# A minibinder for a bacterial thiamine-binding protein domain

The binder covers a surface of strands, an adjoining helix and exposed loops on its target, a bacterial thiamine-binding protein domain-containing protein. All structures and binding outcomes here are computed predictions, not measurements.

Target sequence: MAVVQISCTPLGEGSGGLSKFVAGCLQLVKESGLNYQLTPMGTILEGELDEIFALVRKMHESPFNAGAHRVSTLIKIDDRRDREHTMERKMRSVEEQLVE

Starting binder, 93 residues: GGISLKEIKEMAEEYFKDLLEEYEDKEDLIELAKDHLFMSFEYFKLIYGPENLEDFGELMTDVMEKFAEELDEEYAEKMKEILEEFAKYVKNN

In silico complex, binder last:
């Protein structure tokens, strides 16, 4: 399971008409089925990385479809596998070989 | 619904701190900071409605003043101009 924070910022659009970019990205997040939290600083997504990256790719594209010419996208990934998933995989692999 | 203004301030402080660390070109840094600041206002208005817009504006101004303190004087002055523009935007929207 990963927690990802994403911020898509259309650049050089000025202050007018920014709501269309917000609306486009919000719609994609709502349609994704992923667990999410909207914030003014970015969208927090929780789920499997491949599903999150598929959504992120669409979110980055959305401002271009709405008329933007340049988009800066920041992505922060916290993928915790060291306590359950990573430990379980290590333990299962070691147990199958019975070597430490 | 959403996160608290305190949590928003913490996220904003972290965001701009990360920008300072990642962007060597200060012209690009200032452009992104400005555009993100204005986008954040539009997101806030959509998520929380109009009731706390001035509080959000003050919050983000405080964050951006701290951000400007980490810049050379030339770029800090550009941020001051951006914040004057933002203050007008908050009042007019």
């Amino acid at each position: 399971m990963a927690v990802v924070q994403i911020s898509c910022t259309p650049l050089g659009e000025g202050s007018g008409g920014l709501s269309k970019f917000v609306a486009g990205c919000l719609q994609l997040v709502k349609e994704s089925g992923l667990n999410y939290q909207l914030t003014p600083m970015g969208t927090i997504l929780e789920g499997e990385l491949d599903e999150i990256f598929a959504l992120v790719r669409k979110m980055h594209e959305s401002p271009f479809n709405a008329g933007a010419h340049r988009v800066s996208t920041l992505i922060k990934i916290d993928d915790r596998r060291d306590r359950e998933h990573t430990m379980e995989r290590k333990m299962r692999s070691v147990e199958e070989q019975l070597v430490e | 619904g959403g996160i608290s203004l305190k949590e928003i301030k913490e996220m904003a402080e972290e965001y701009f701190k990360d920008l300072l660390e990642e962007y060597e070109d200060k012209e690009d840094l200032i452009e992104l900071a400005k555009d993100h600041l204005f986008m954040s206002f539009e997101y806030f208005k959509l998520i929380y409605g109009p009731e706390n817009l001035e509080d959000f504006g003050e919050l983000m101004t405080d964050v951006m003043e701290k951000f400007a303190e980490e810049l050379d004087e030339e770029y800090a002055e550009k941020m001051k101009e951006i914040l004057e523009e933002f203050a007008k935007y908050v009042k007019n929207n």

Each round mutates the best design so far and is compared with it. Target residues are always called so; all others belong to the binder.

## The target's glycine-rich loop

Q: Round 1. Quick sanity check on D35V with S40Y: predicted gain, loss, or wash?

A: A large loss, so the starting design stays. In helix 2, Asp35 hydrogen-bonds to the backbone of target Gly12, and Ser40 rests against target Pro40. The mutant cannot be placed reliably on the target. Tyrosine may be too bulky here, but neither mutation is tested alone.

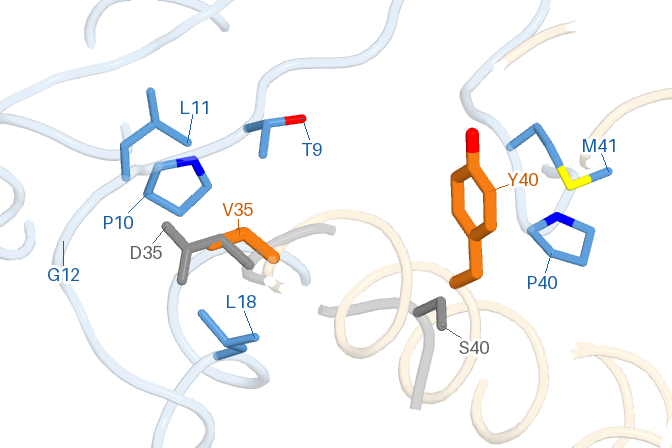
D35V and S40Y near target Gly12 and Pro40, with old side chains gray, new ones orange and target residues blue. Each close-up shows one of several predicted models, with close polar atoms joined by dashes; the description keeps to bonds found in a majority of the models.

Q: Round 2. Is Y89K predicted to be affinity-enhancing, affinity-reducing, or neutral?

A: Affinity-enhancing, and it is kept. In helix 4, lysine gives up tyrosine's packing against target Ser15 but preserves the hydrogen bond to its backbone, while Glu85 gains a bond to the same serine. A flexible polar side chain may suit this loop better than a ring.

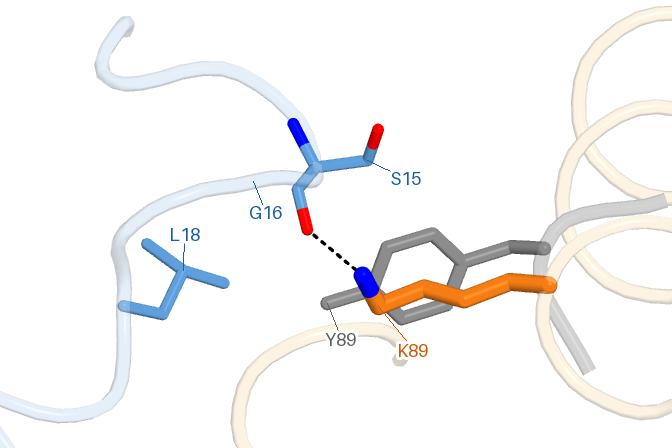
Y89K beside target Ser15, Gly16 and Leu18.

Q: Round 3. Suppose I3F, D35E, I47R and K89R are introduced. What happens to binding?

A: It is expected to weaken greatly, and all four are dropped. Loop residue Phe3 trades target Met91 for target Ile44, Glu35 moves its backbone bond to target Gly14, and Arg89 adds a bond to target Ser15. In helix 2, Arg47 loses target Thr39; charge at this nonpolar contact is one possible cause.

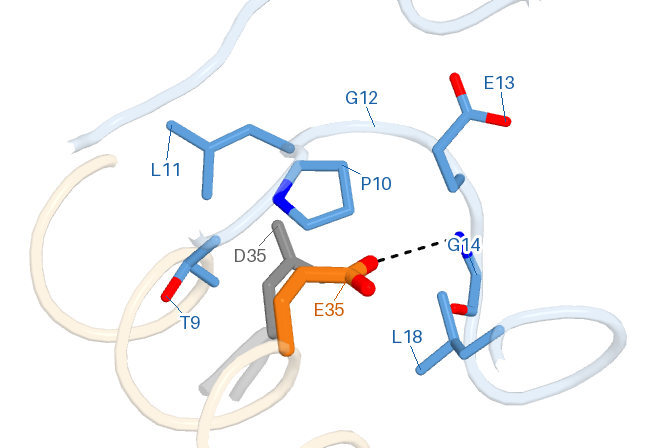
D35E beside target Leu11, Gly12 and Gly14.

## Target Pro40 and the neighbouring helix

Q: Round 4. Does F56D reduce predicted affinity?

A: Yes, sharply, so Phe56 stays. From helix 3, its ring lies against target Pro40, whereas aspartate makes no lasting contact. Proline's nonpolar ring probably favors a hydrophobic cover.

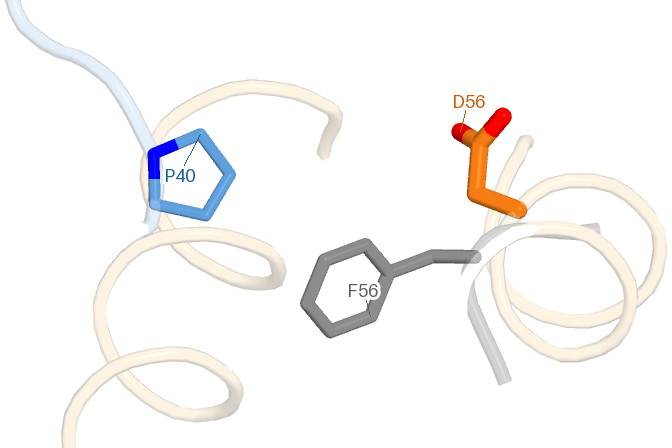
F56D beside target Pro40.

Q: Round 5. What happens to modelled affinity when E42R is introduced?

A: It falls, and Glu42 stays. This helix 2 glutamate packs against target Leu18. Arginine only grazes target Leu18, Ser19 and Val22, and Met39 loses target Phe21, suggesting a looser fit along the target's helix.

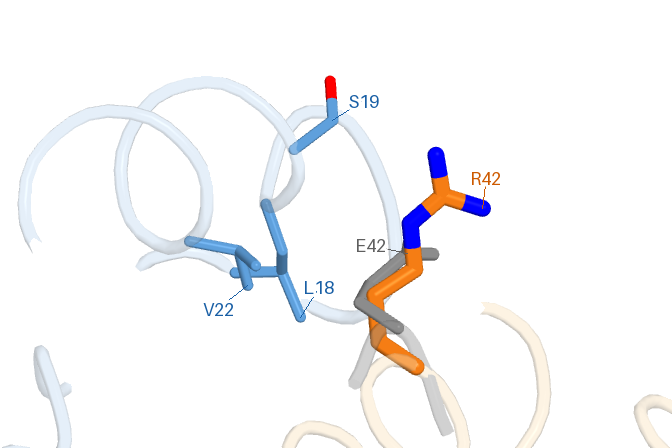
E42R beside target Leu18, Ser19 and Val22.

Q: Round 6. Quick check on A12L: predicted gain, loss, or wash?

A: A loss, so Ala12 stays in helix 1. Both side chains touch target Met41, but contacts elsewhere rearrange: Ser40 gains a bond to the backbone of target Pro40, while Glu31 loses its salt bridge to target Arg70. The extra bulk may nudge the binder aside.

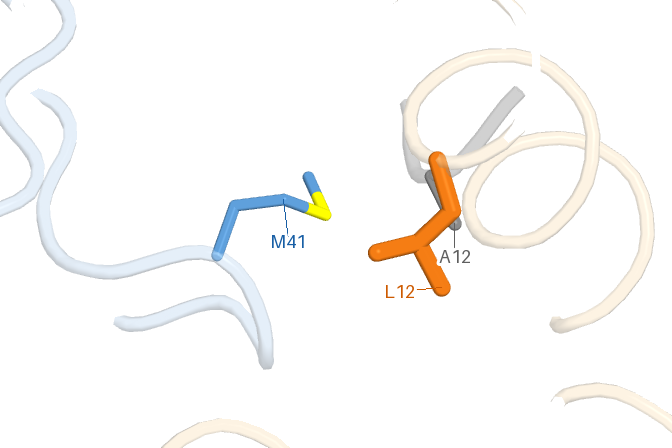
A12L beside target Met41.

Q: Round 7. Is I47N modelled as affinity-enhancing, affinity-reducing, or neutral?

A: Strongly affinity-reducing, and it is dropped. Isoleucine lies against target Leu38 and Thr39. Asparagine keeps the first contact and bonds to its backbone, but loses the second. The hydrogen bond apparently cannot replace nonpolar packing.

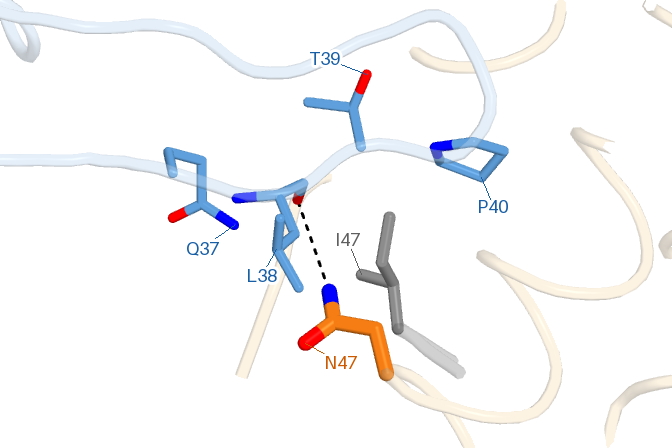
I47N beside target Leu38 and Thr39.

## The face of the target's strands

Q: Round 8. Suppose Y23M is introduced. What happens to binding?

A: It is predicted to weaken greatly, so Tyr23 stays. This loop tyrosine hydrogen-bonds to target Ser72. Methionine finds no stable partner, the binder shifts, and His36 loses its bond to target Thr9. Tyrosine may help position this version of the binder.

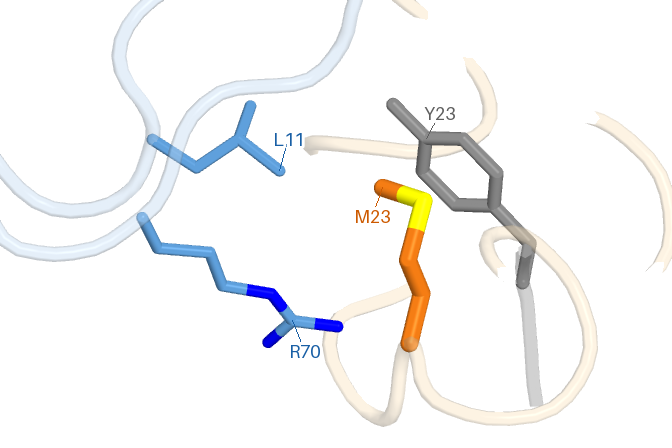
Y23M near target Leu11 and Arg70, with the old binder overlaid on the new pose.

Q: Round 9. Does E14D reduce computed affinity?

A: No, it leaves it about as is, and Glu14 stays. The shorter aspartate in helix 1 loses the salt bridge to target Lys76, so that pairing seems to contribute little.

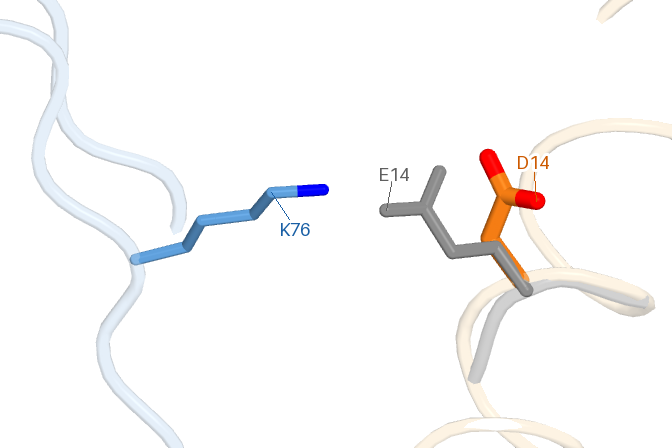
E14D beside target Lys76.

Q: Round 10. What happens to predicted affinity with E7W, I8F, M11S and L32T?

A: It falls steeply, and none is kept. In helix 1, Trp7 and Phe8 reach target Thr39, but Ser11 only brushes target Met41. In helix 2, leucine's packing against target Thr9, Leu11 and Ser72 nearly vanishes with threonine. Lost hydrophobic contact could be responsible, as could aromatic crowding.

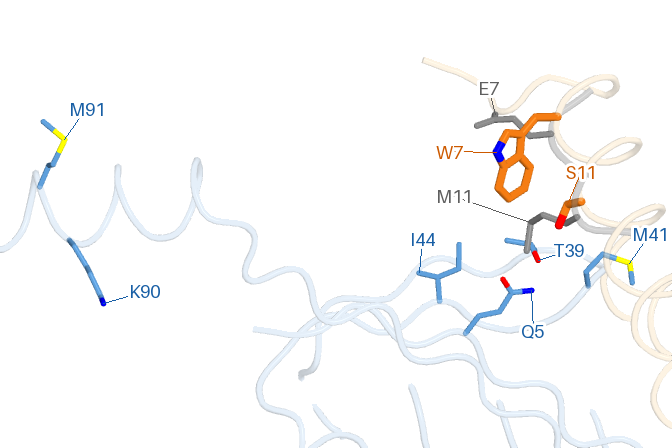
M11S and E7W near target Gln5, Thr39 and Met41.

## Target Leu38 to Gly42

Q: Round 11. Quick check on Y43R with F44A: predicted gain, loss, or wash?

A: A gain, and both helix 2 mutations are kept. Arg43 retains tyrosine's contacts with target Val22 and Pro40, adds target Leu38, Thr39 and Gly42, and hydrogen-bonds to the backbone of target Cys8 and Pro40. Ala44 still touches the proline. Arginine suits backbone carbonyls, and alanine may give it room, though their effects are not separated.

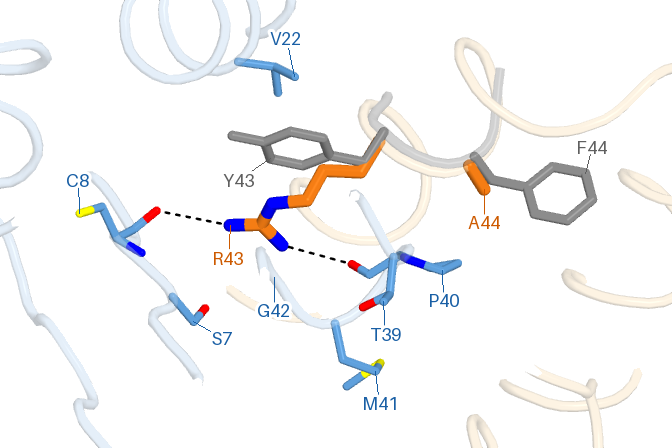
Y43R and F44A near target Cys8, Val22 and Pro40.

Q: Round 12. Is L46A predicted to be affinity-enhancing, affinity-reducing, or neutral?

A: Neutral, and Leu46 stays in helix 2. Alanine gives up target Leu38 and only skims target Val22, suggesting that bulk here is dispensable.

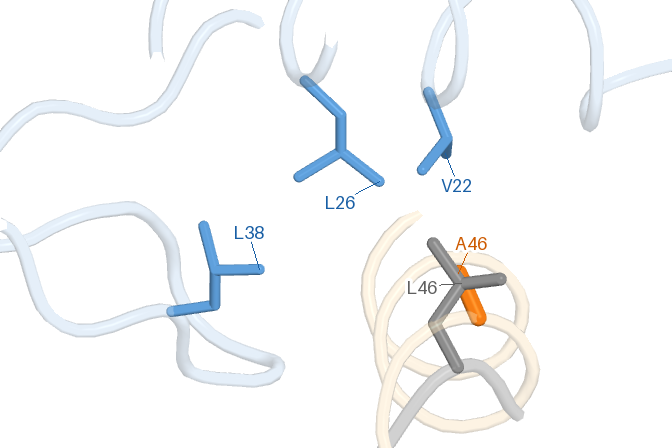
L46A beside target Val22, Leu26 and Leu38.

Q: Round 13. Suppose Y15W, R43V, A44L and F56I are introduced. What happens to binding?

A: It is expected to weaken greatly, and the set is dropped. Trp15 in helix 1 adds target Ser7 and Met41, and Leu44 still touches target Pro40. However, Val43 keeps only target Val22, without arginine's backbone bonds, and Ile56 leaves the proline. Either loss could matter.

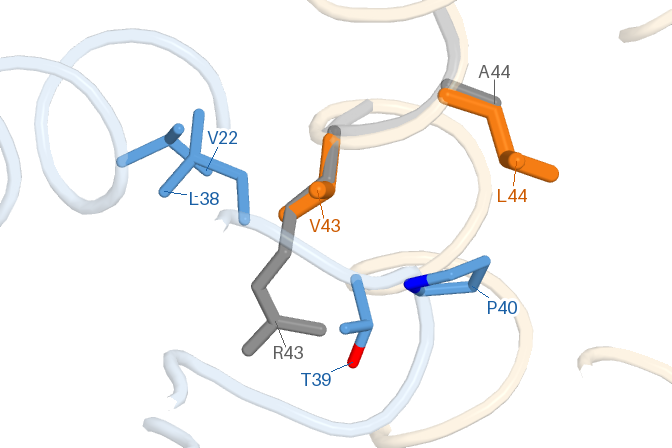
R43V and A44L near target Val22 and Pro40, with the old binder overlaid on the new pose.

Q: Round 14. Does A87K reduce modelled affinity?

A: No, it changes little, and the mutation is not adopted in this round. Neither side chain at this helix 4 position makes lasting contact with the target.

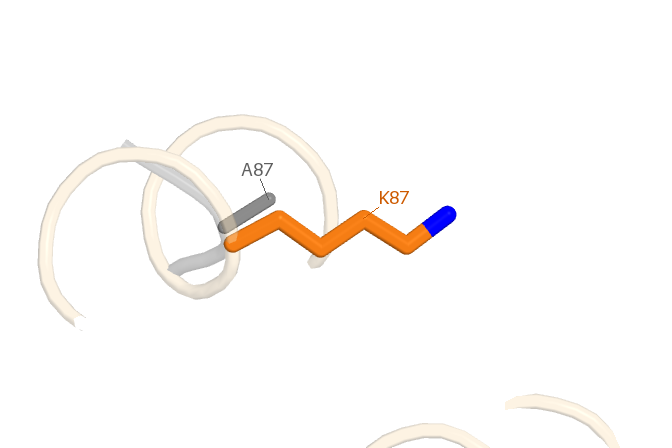
A87K, with no target residue close enough to draw.

Q: Round 15. What happens to predicted affinity when Y48R is introduced?

A: It falls steeply, so Tyr48 stays. This loop tyrosine rests on target Pro40. Arginine loses that contact, the binder shifts, and Ile8 leaves target Pro40 and Met41. The ring probably helps enclose the proline.

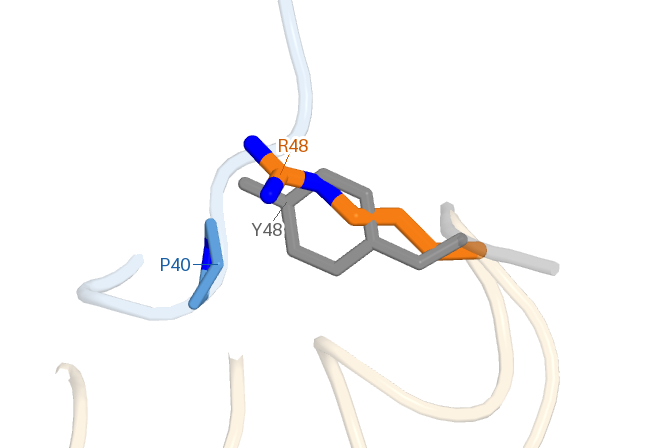
Y48R beside target Pro40.

## Along binder helix 2

Q: Round 16. Quick check on I3L, D35G, Y75S and A87K: predicted gain, loss, or wash?

A: A gain, and all four are kept. Leu3 still touches target Thr39, while Ser75 and Lys87 in helix 4 make no lasting contact. Gly35 loses the bond to target Gly12 and just grazes target Thr9 and Pro10, while Lys34 gains target Gly14. Removing aspartate's side chain may let the target's loop settle, but no single mutation can be credited.

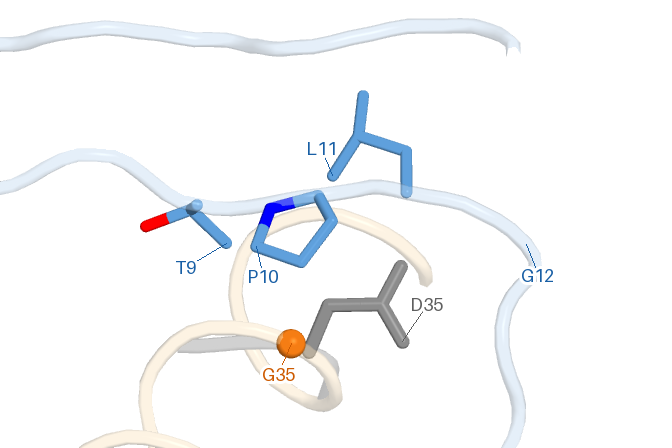
D35G beside target Thr9, Pro10, Leu11 and Gly12.

Q: Round 17. Are I8P, D28P, F38V and E85Q together modelled as affinity-enhancing, affinity-reducing, or neutral?

A: Strongly affinity-reducing, and none is kept. Pro8 loses target Met41, and Pro28 loses the salt bridge to target Arg70. Val38 moves from target Ser15 to target Leu18, and Gln85 also leaves that serine. The prolines may additionally distort helices 1 and 2.

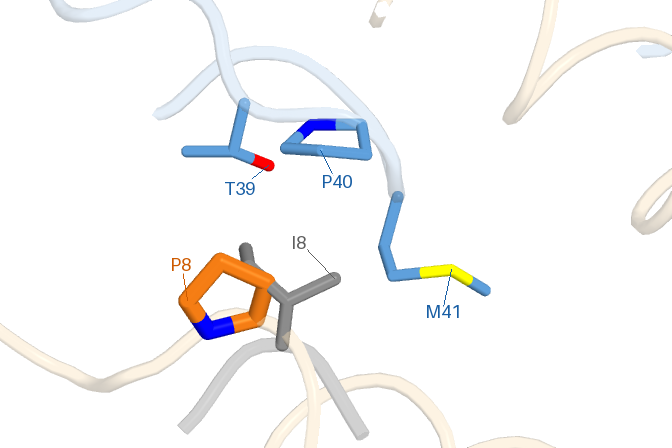
I8P beside target Thr39, Pro40 and Met41.

Q: Round 18. Suppose R43Y, A44Y, L46I and M60F are introduced. What happens to binding?

A: It is predicted to weaken greatly, and the set is dropped. Tyr43 loses arginine's backbone bond and, like Ile46, touches only target Val22. Phe60 in helix 3 keeps target Met41. Tyr44 touches target Pro40 while Phe56 loses it, suggesting crowding.

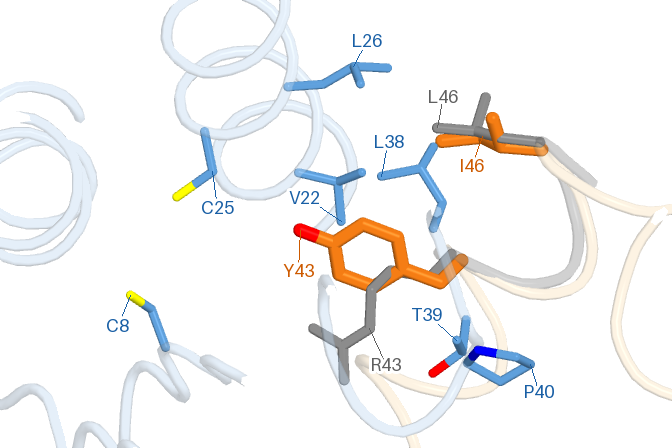
R43Y and L46I near target Val22, Leu38 and Pro40.

Q: Round 19. Do Y23N and D28W reduce computed affinity?

A: No, they leave it about as is, and neither is adopted. Trp28 replaces the salt bridge with light touches on target Leu11, Arg70 and Ser72. Asn23 has no stable partner, but Tyr23 by now only grazes target Ser72, which may explain the contrast with round 8.

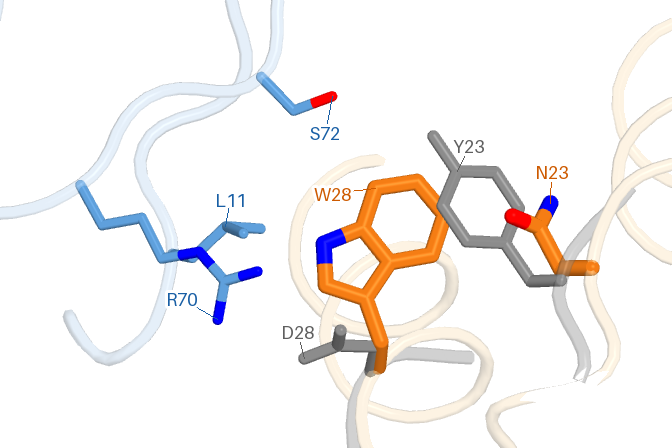
D28W and Y23N near target Leu11, Arg70 and Ser72.

## The whole interface

The overall best design comes from round 16 and carries I3L, D35G, Y43R, F44A, Y75S, A87K and Y89K. It is predicted to bind far better than the start, with a confidently modelled interface.

Final sequence: GGLSLKEIKEMAEEYFKDLLEEYEDKEDLIELAKGHLFMSFERAKLIYGPENLEDFGELMTDVMEKFAEELDEESAEKMKEILEEFKKKVKNN

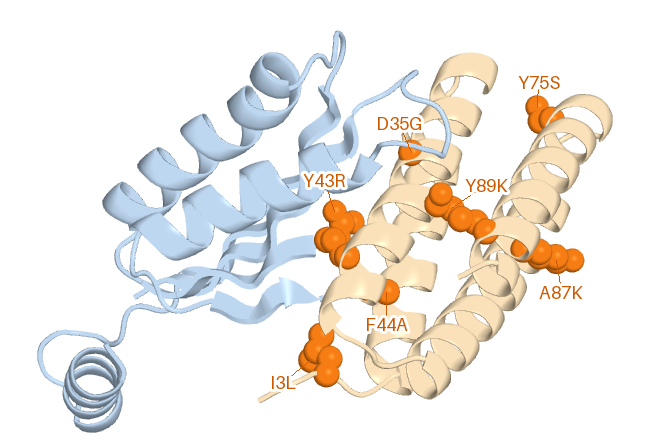
The final complex, with the target pale blue, the binder pale orange and side chains that differ from the start as orange spheres.

The predictions favor a largely nonpolar cradle around target Leu38 to Met41. Single mutations support aromatic rings at binder positions 48 and 56, a hydrophobic side chain at 47 and a small one at 12. Ile8, Met11 and Met60 complete this surface. Arginine at 43, paired with alanine at 44, adds packing and hydrogen bonding to the target's backbone.

Elsewhere, they favor glutamate over arginine at 42, and polar partners, Lys89 and Glu85, for target Ser15. Glycine at 35 is supported only as part of a group. Bulk at 46 and the salt bridges from 14 and 28 appear dispensable.

They argue against charged or polar replacements at 47, 48 and 56. Less certainly, since these came in combinations, they also disfavor helix prolines, small polar residues at 11 and 32, and replacing Arg43 while enlarging Ala44.